# Antibody Changes Against a Cytidine/Deoxycytidylate Deaminase Domain: Worked Problems

The target is cytidine and deoxycytidylate deaminase domain containing protein, possibly one domain of it. HC and LC are the antibody's heavy and light chains, each numbered sequentially.

Target sequence: MCQQHISAFVYDKRGRLLSSGQNSYIKTHPLQARIAAEVGEPHKVFLHAEVAALVKCDWDKAHRILVTRYNKQGKPLLAKPCKVCHQIIGMTNIKIVEHT

Starting antibody, the first reference: VH: EVQLVQSGAEVKKPGASVKVSCKASGYTFTDDVIHWVRQAPGQGLEWMGRIDPDDGETNYAQKFQGRVTMTRDTSISTAYMELSRLRSDDTAVYYCARSPLDYWGQGTLVTVSS VL: QSVLTQPPSVSEAPRQRVTISCSGSSSYMDFSVVHWYQQLPGKAPKLLIYYNYKRAAGVSDRFSGSKSGTSASLAISGLQSEDEADYYCAARHLGSPGFVFGGGTKLTVL

Computed backbone of the complex, before any changes:
């Protein structure tokens, strides 16, 4: 079974990278699990790239998030944030959400 | 060598206002949010608010909303916290700190005496 | 009532290990990262641990942090007399511009 590789990158207002994160099919996170239950998807407890990046950055500075997904040949695939990550991003001051 | 240097101690009467300054050096002042935290004698730390020196945007703790004003002057890399209508229970050491509270000023004692 | 609860004091002998806890409700802690500060008498707080477990620059590896469930912990090994201080946890909630501090813990090295 081929697992997807999703990355997220959080930038400040000046375009400086604050943090990055990758999804995991092994690790969970309490924030991920809590919001997943609230949006009616309680099975989505494994760490998403967006959450991995957000919990490591200075939330005073976070302005833009980029979510990327590529196949093994390096071609971009759709990586729109899911309901869980959309809600988590909405709790922040992030103004710009971009994805492949 | 990041430094935050605050103005000196102040003694005030109830009903007055105080304005504490915090001069930053050793980094680009507009890159990092400045938080203000106070500590009453023998007590813990209490967050008061923050200012983004880049655009002047502020957020205040609800307890201080309406009494606190945070400003900055980017030409001299200085943040200010002004607290009005002082009461005796505002006696505290007032700190400025850079986000995420990694560097702190030396503190400014404000004594409000009846 | 504090959002974050710390024991008011802990004590331990030199060269031993001590752990200081910081706990809160799940509705708060699940959305938060925790930082730890040392405050020596008469001094400003000094950052020890940020983002739950990252050690600040220049901080001895005797200090470590962790977070599990609704509790965060600061561990200090190889205790020295210079470690006598007040220790504060601070939480930054994802949806808040500010910090909430625990009540502080006085560490005595006997």
């Amino acid at each position: 079974m081929c697992q997807q590789h999703i990355s997220a990158f959080v930038y400040d207002k000046r375009g400086r990278l604050l943090s990055s994160g990758q999804n995991s099919y092994i690790k969970t996170h309490p924030l991920q699990a809590r919001i997943a239950a609230e949006v009616g998807e309680p099975h989505k407890v494994f760490l998403h790239a967006e959450v991995a990046a957000l919990v490591k950055c200075d939330w005073d500075k976070a302005h833009r998030i980029l979510v990327t997904r590529y196949n093994k040949q390096g071609k971009p695939l759709l990586a729109k944030p899911c309901k869980v990550c959309h809600q988590i991003i909405g709790m922040t001051n992030i103004k710009i959400v971009e994805h492949t | 060598e990041v430094q935050l240097v605050q103005s000196g101690a102040e003694v005030k009467k109830p009903g007055a206002s105080v304005k504490v300054s915090c001069k930053a050096s050793g980094y680009t002042f507009t890159d990092d949010v400045i938080h203000w935290v106070r500590q009453a004698p023998g007590q813990g730390l209490e967050w008061m608010g923050r200012i983004d020196p880049d655009d002047g945007e502020t957020n205040y703790a609800q307890k201080f909303q309406g009494r606190v004003t945070m400003t900055r002057d980017t030409s001299i890399s200085t943040a200010y916290m002004e607290l009005s209508r002082l009461r005796s229970d505002d006696t505290a050491v007032y700190y400025c700190a850079r986000s995420p509270l990694d560097y702190w000023g030396q503190g400014t004692l404000v004594t409000v005496s009846s | 009532q504090s959002v974050l609860t710390q024991p008011p004091s802990v004590s331990e002998a030199p060269r031993q290990r001590v752990t200081i806890s910081c706990s809160g409700s799940s509705s708060y802690m699940d959305f938060s990262v925790v930082h730890w500060y040392q405050q020596l008498p008469g001094k400003a707080p000094k950052l020890l641990i940020y983002y739950n477990y990252k050690r600040a620059a220049g901080v001895s590896d005797r200090f470590s942090g962790s977070k599990s469930g609704t509790s965060a912990s600061l561990a200090i090994s190889g205790l020295q007399s210079e470690d006598e201080a007040d220790y504060y946890c601070a939480a930054r909630h994802l949806g808040s511009p500010g910090f909430v501090f625990g009540g502080g813990t006085k560490l005595t090295v006997l």

Every gain, loss and null effect given here, like every structure, is a computed estimate and not a measurement.

## LC L94Y

Q: L94 lies in CDR-L3 and packs against target L31, W59, M91 and T92. Is the predicted effect of L94Y on affinity positive, negative, or null?

A: Negative, by a large margin in the prediction, so the reference stays. The model finds no dependable placement for Y94, so no new contacts can be read. A likely reason is that a bulky, polar-tipped aromatic ring suits this greasy spot less well than a compact aliphatic chain.

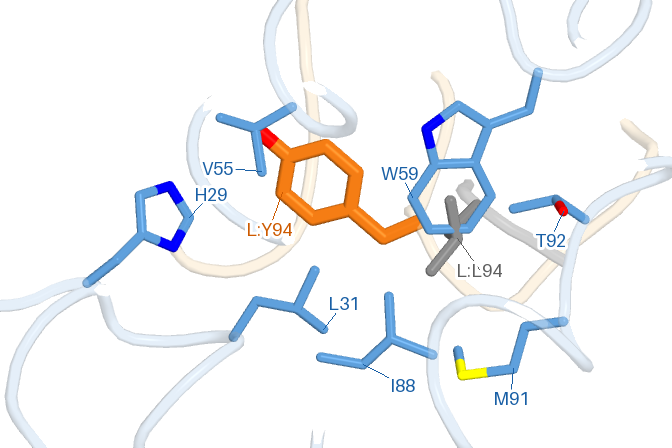
Close-up of LC L94Y with target H29, L31, V55, W59, I88, M91 and T92 (old side chain gray, new one orange, target residues blue). Each close-up shows one of several predicted models, with close polar atoms joined by dashes; the text follows the consensus of the predictions, so the two can differ.

## LC L94I

Q: The same leucine, with the same four target neighbors, now becomes isoleucine. Rate L94I as positive, negative, or null for predicted affinity.

A: Positive, most likely; the predicted gain is plain, and this mutant becomes the reference. I94 still packs on target W59, M91 and T92 but gives up target L31. The side chain stays aliphatic, which fits the site, yet the contacts alone do not explain why it beats leucine.

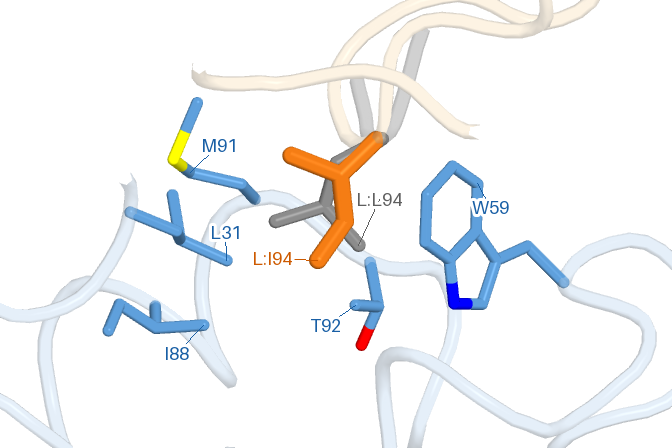
Close-up of LC L94I with target L31, W59, I88, M91 and T92.

## LC F31L and V33Q

Q: Both positions are in CDR-L1. F31 packs on target L31, R34, I35 and M91, while V33 packs on target W59. Do F31L and V33Q together do anything to predicted binding at all?

A: Yes, they are predicted to strengthen it plainly, and the pair is carried forward. LC L31 keeps target L31, R34 and I35 but not M91. Q33 still packs on W59 and adds an H-bond to the backbone of C57. Nearby, LC S26 gains an H-bond to R34, while LC Y51 loses one to the C57 backbone. The polar Q33 probably helps by adding an H-bond without losing its packing, but the pair cannot be split here.

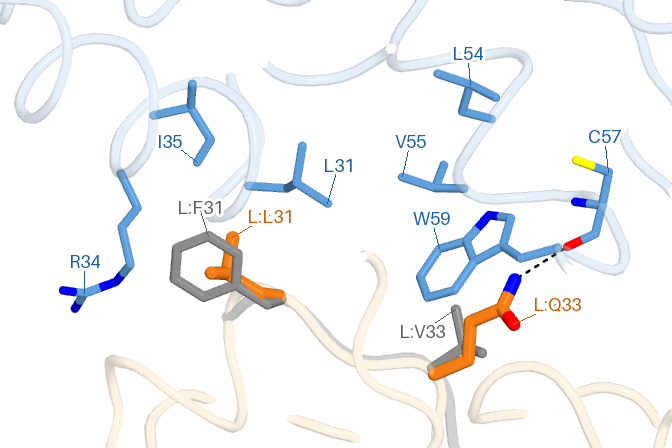
Close-up of LC F31L and V33Q with target L31, R34, I35, L54, V55, C57 and W59.

## HC S99Q and LC R92L

Q: S99, in CDR-H3, H-bonds to target D58 and D60 and packs on D60. R92, in CDR-L3, packs on W59 and forms a salt bridge with D60. Is the predicted effect of S99Q plus R92L on affinity positive, negative, or null?

A: Negative, and the predicted loss is large; the reference is unchanged. Neither new side chain has a reliable modelled position. R92L removes a positive charge that faces D60, which likely hurts, but the share owed to each change is unknown.

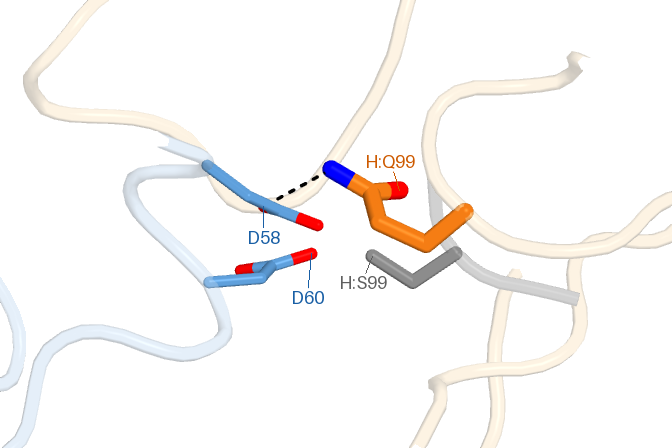
Close-up of HC S99Q with target D58 and D60.

## LC Q33A

Q: Q33 H-bonds to the C57 backbone and packs on W59. Rate Q33A, made alone, as positive, negative, or null for predicted affinity.

A: Negative, most likely, and plainly so; Q33 remains in the reference. A33 still packs on W59 but cannot make the side-chain H-bond. LC Y51 shifts its contacts from K56 and D58 toward W59, and LC K54 gains an H-bond to the K56 backbone. These new contacts do not seem to make up for the lost amide.

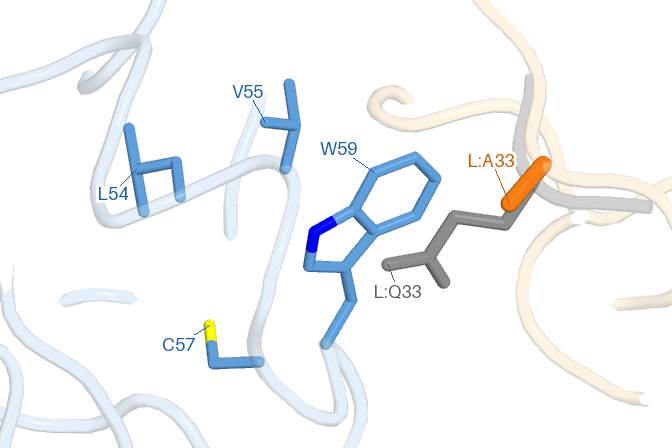
Close-up of LC Q33A with target L54, V55, C57 and W59.

## LC S27R and H93Y

Q: S27, in CDR-L1, only grazes target R34. H93, in CDR-L3, sits lightly against W59 and M91. Do S27R and H93Y do anything to predicted binding at all?

A: Yes, they are predicted to weaken it, and by a lot, so neither is kept. R27 packs on R34 and forms a salt bridge with E38, though its charge also sits near R34's like charge. Y93 makes only slight contact with M91. LC S26 loses its H-bond to R34, and LC L31 loses I35. Those losses may contribute, but this mutant cannot say which change is at fault.

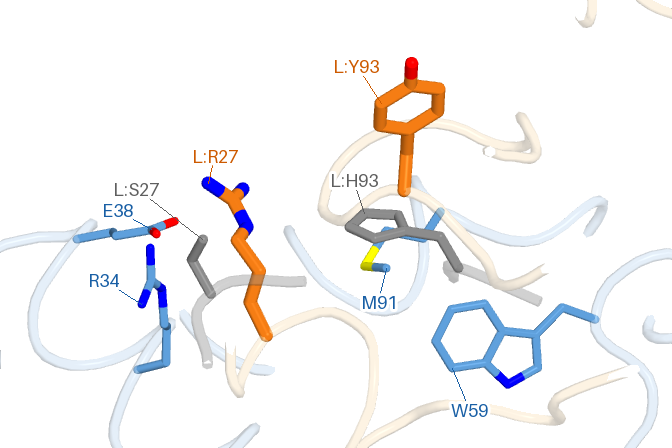
Close-up of LC S27R and H93Y with target R34, E38, W59 and M91.

## LC S32I and R92I

Q: S32, in CDR-L1, lightly touches W59. R92 packs on W59 and pairs with D60. Is the predicted effect of S32I plus R92I on affinity positive, negative, or null?

A: Negative, with a large predicted drop; the reference holds. The model cannot settle either isoleucine. Losing the positive charge opposite D60 is a plausible cause, although S32I may also matter.

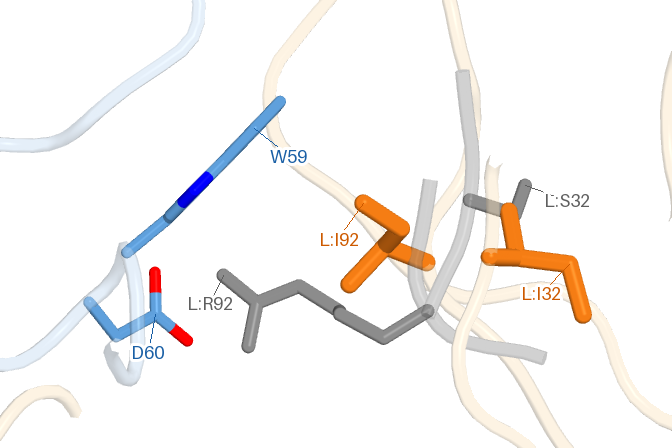
Close-up of LC R92I and S32I with target W59 and D60.

## LC S27R, Y28F and F99Y

Q: S27 brushes R34, while Y28 in CDR-L1 and F99 in CDR-L3 have no steady target contact. Rate the three changes together as positive, negative, or null for predicted affinity.

A: Positive, most likely; the predicted gain is plain, and all three changes enter the reference. R27 packs on R34 and forms a salt bridge with E38. F28 still touches nothing steadily, and Y99 comes only lightly near D60. HC D55 gains a salt bridge with K13 as HC D54 stops packing there. The new charge pair with E38 is the likeliest source of the gain, though the trio is not separated. S27R also appears in the losing pair with H93Y, so its partners may matter.

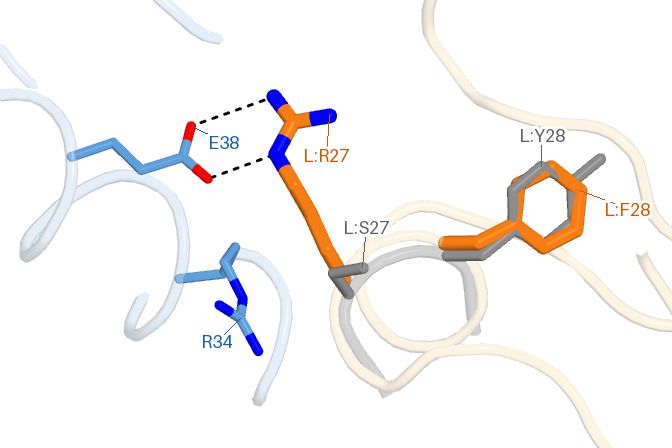
Close-up of LC S27R and Y28F with target R34 and E38.

## LC L31S

Q: In the current reference, LC L31 packs on target R34 and I35. Does L31S do anything to predicted binding at all?

A: Yes, it is predicted to weaken it greatly, so leucine stays. S31 H-bonds to R34 but no longer packs on I35. LC S26 and D30 both lose their contacts with R34, LC Y51 loses K56, and LC R27 ends up near R34's like charge. A small polar side chain probably cannot replace the hydrophobic packing.

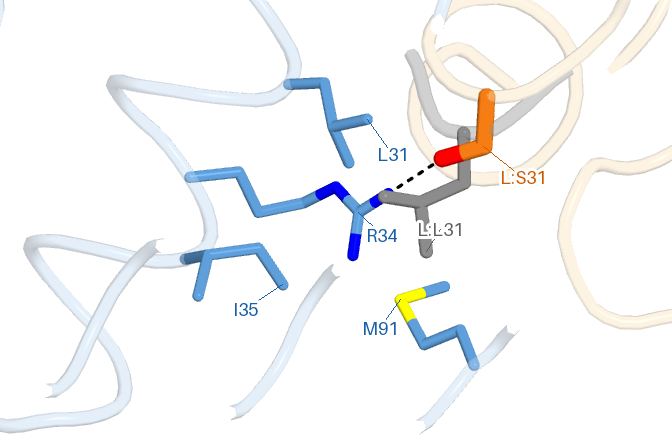
Close-up of LC L31S with target L31, R34, I35 and M91.

## HC D32I, LC I94V and LC G95L

Q: HC D32, in CDR-H1, forms a salt bridge with K61. LC I94 packs on W59, M91 and T92, and its neighbor G95 grazes M91. Is the predicted effect of the three changes on affinity positive, negative, or null?

A: Negative, and the predicted loss is large; none is carried forward. No new side chain has a trustworthy position. D32I removes the negative charge facing K61, a likely cost, but the other two changes cannot be cleared or blamed.

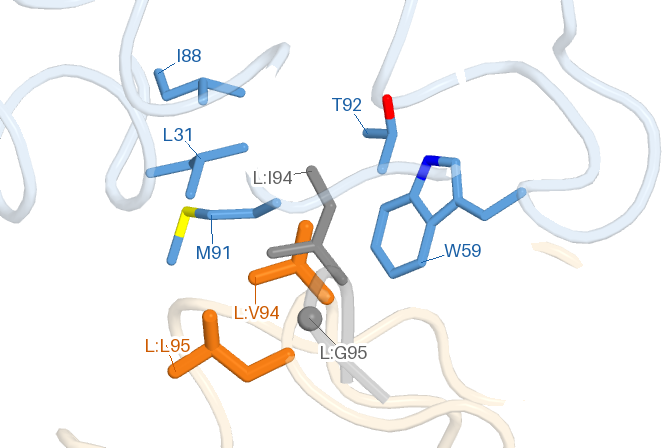
Close-up of LC I94V and G95L with target L31, W59, I88, M91 and T92.

## LC Y51E and R92A

Q: Y51, in CDR-L2, packs on K56 and C57 and H-bonds to the D58 backbone. R92 packs on W59 and pairs with D60. Rate Y51E plus R92A as positive, negative, or null for predicted affinity.

A: Negative, most likely, and plainly so; the reference stands. E51 only skims V55 and K56, and A92 only skims W59. HC D32 gains packing on K61, but LC Q33 loses its H-bond to the C57 backbone. The pair gives up an aromatic ring and a positive charge, and either loss could matter.

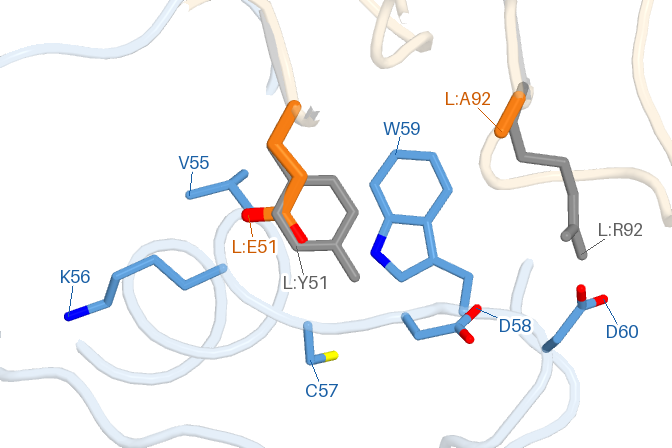
Close-up of LC Y51E and R92A with target V55, K56, C57, D58, W59 and D60.

## LC S26A, G95V and P97L

Q: S26, in CDR-L1, H-bonds to R34. In CDR-L3, G95 lightly touches M91 and P97 lightly touches D60. Do these three changes do anything to predicted binding at all?

A: Yes, they are predicted to weaken it sharply, so the reference is kept. V95 now packs on M91, but A26 and L97 have no steady target contact. HC D55 loses its salt bridge with K13, and LC R27 sits near R34's like charge. Alanine cannot make S26's side-chain H-bond, which may be part of the cost.

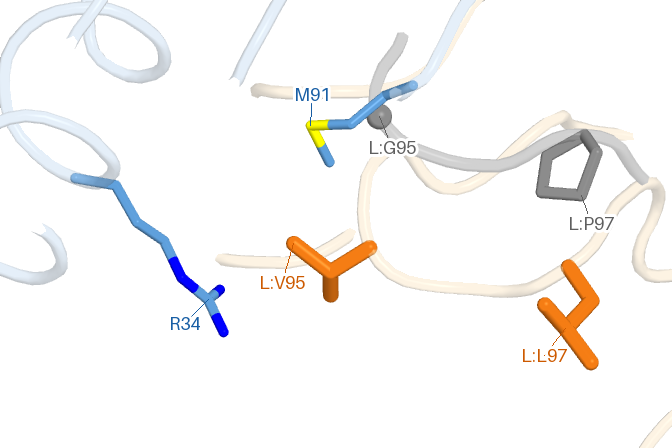
Close-up of LC P97L and G95V with target R34 and M91, the old binder laid onto the new pose.

## LC R27I

Q: R27 packs on R34 and forms a salt bridge with E38. Is the predicted effect of R27I, made alone, on affinity positive, negative, or null?

A: Negative, with a large predicted loss; R27 stays. I27 makes only faint contact with R34 and E38. An uncharged side chain cannot pair with E38, which is the likely reason.

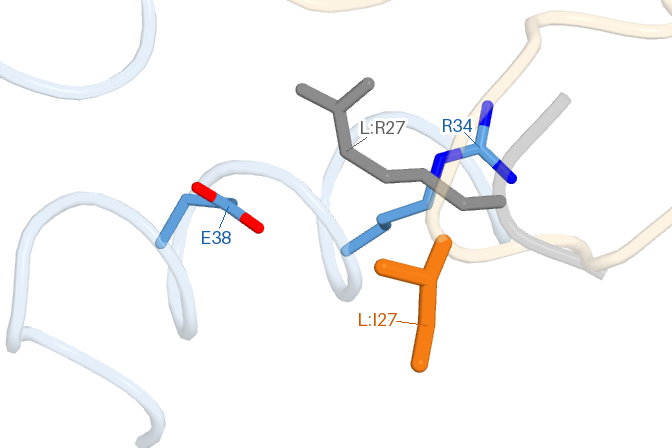
Close-up of LC R27I with target R34 and E38.

## HC R50N and S99D

Q: R50, in CDR-H2, forms a salt bridge with D60. S99 H-bonds to D58 and D60 and packs on D60. Rate R50N plus S99D as positive, negative, or null for predicted affinity.

A: Negative, most likely, and by a wide margin; the reference is unchanged. N50 barely meets D60, and D99 places a negative charge beside D58 and D60. HC V33 and H35 also lose their contacts with D60. Removing a positive charge and adding a negative one near two acids probably causes repulsion.

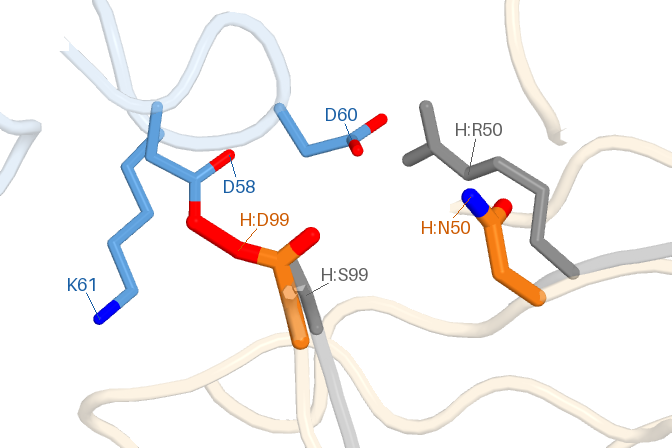
Close-up of HC S99D and R50N with target D58, D60 and K61.

## HC S99Q and LC L31R

Q: S99 H-bonds to D58 and D60, and LC L31 packs on R34 and I35. Do S99Q and L31R do anything to predicted binding at all?

A: Yes, they are predicted to weaken it heavily, so both are dropped. The model has no firm position for Q99 or R31. A positive charge close to R34 is a plausible problem, but S99Q may share the blame.

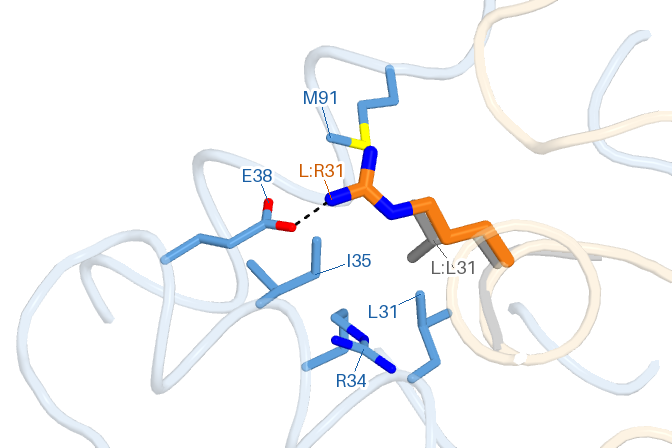
Close-up of LC L31R with target L31, R34, I35, E38 and M91.

## HC V33H, LC D30I and LC Y51D

Q: HC V33, in CDR-H1, packs on D60. LC D30 packs on P30 and forms a salt bridge with R34. LC Y51 packs on K56 and C57 and H-bonds to the D58 backbone. Is the predicted effect of the three changes on affinity positive, negative, or null?

A: Negative, and plainly so; the reference stays. H33 barely reaches D60, I30 packs on target P30 and L31, and D51 has no steady contact. HC S99 loses D58, while LC S26 and L31 lose R34. Losing D30's charge opposite R34 and Y51's ring may both cost affinity, but their shares are unknown.

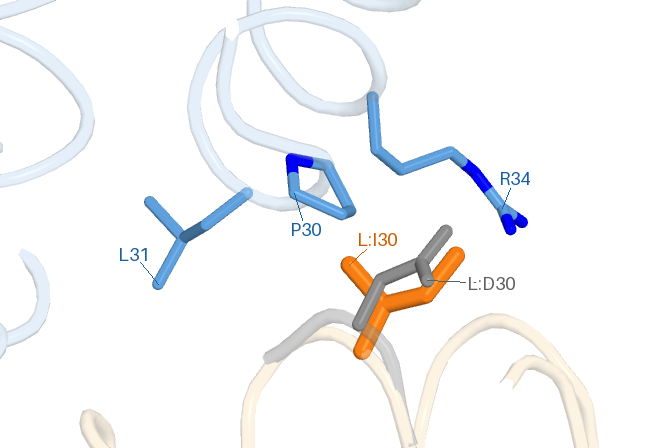
Close-up of LC D30I with target P30, L31 and R34.

## The Overall Best

The best design is the mutant that brought in S27R, Y28F and F99Y. It also carries F31L, V33Q and L94I, all in LC, and is predicted to bind far better than the starting antibody.

Best design: VH: EVQLVQSGAEVKKPGASVKVSCKASGYTFTDDVIHWVRQAPGQGLEWMGRIDPDDGETNYAQKFQGRVTMTRDTSISTAYMELSRLRSDDTAVYYCARSPLDYWGQGTLVTVSS VL: QSVLTQPPSVSEAPRQRVTISCSGSSRFMDLSQVHWYQQLPGKAPKLLIYYNYKRAAGVSDRFSGSKSGTSASLAISGLQSEDEADYYCAARHIGSPGYVFGGGTKLTVL

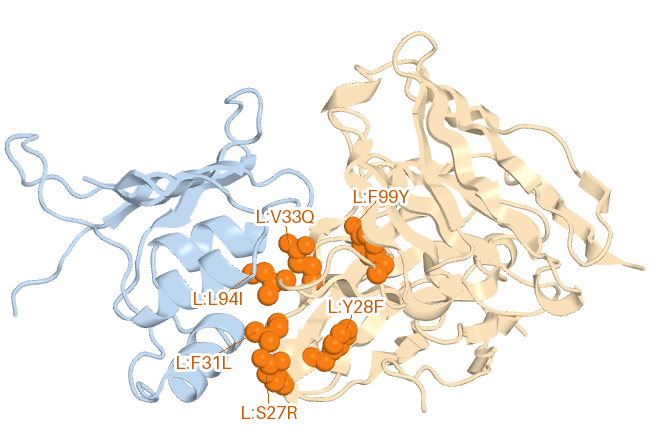
The whole final complex, target pale blue and binder pale orange, with side chains that differ from the start as orange spheres.

## What This Target Wants

The clearest lessons come from changes made alone. The predictions favor arginine at LC 27, facing E38; leucine rather than serine at LC 31, against R34 and I35; glutamine rather than alanine at LC 33, reaching the C57 backbone; and isoleucine at LC 94, ahead of leucine and well ahead of tyrosine, beside W59 and M91.

Other positions were changed only in company, so their lessons are softer. Positive charge at HC 50 and LC 92 suits D60, and every mutant lacking either one is predicted to be worse. HC S99 looks best left small and uncharged, since glutamine and aspartate both appear only in losing mutants. Tyrosine at LC 51 seems better than an acid. Aspartates at HC 32 and LC 30 match K61 and R34, while those at HC 31, 52 and 55 face R14, R16 and K13 but were never changed.

In short, the predictions favor acids toward the target's K13, R14, R16, R34 and K61, bases toward E38 and D60, and aliphatic chains at LC 31 and 94. They advise against adding negative charge near D58 and D60, or trading away a charge that already has a partner.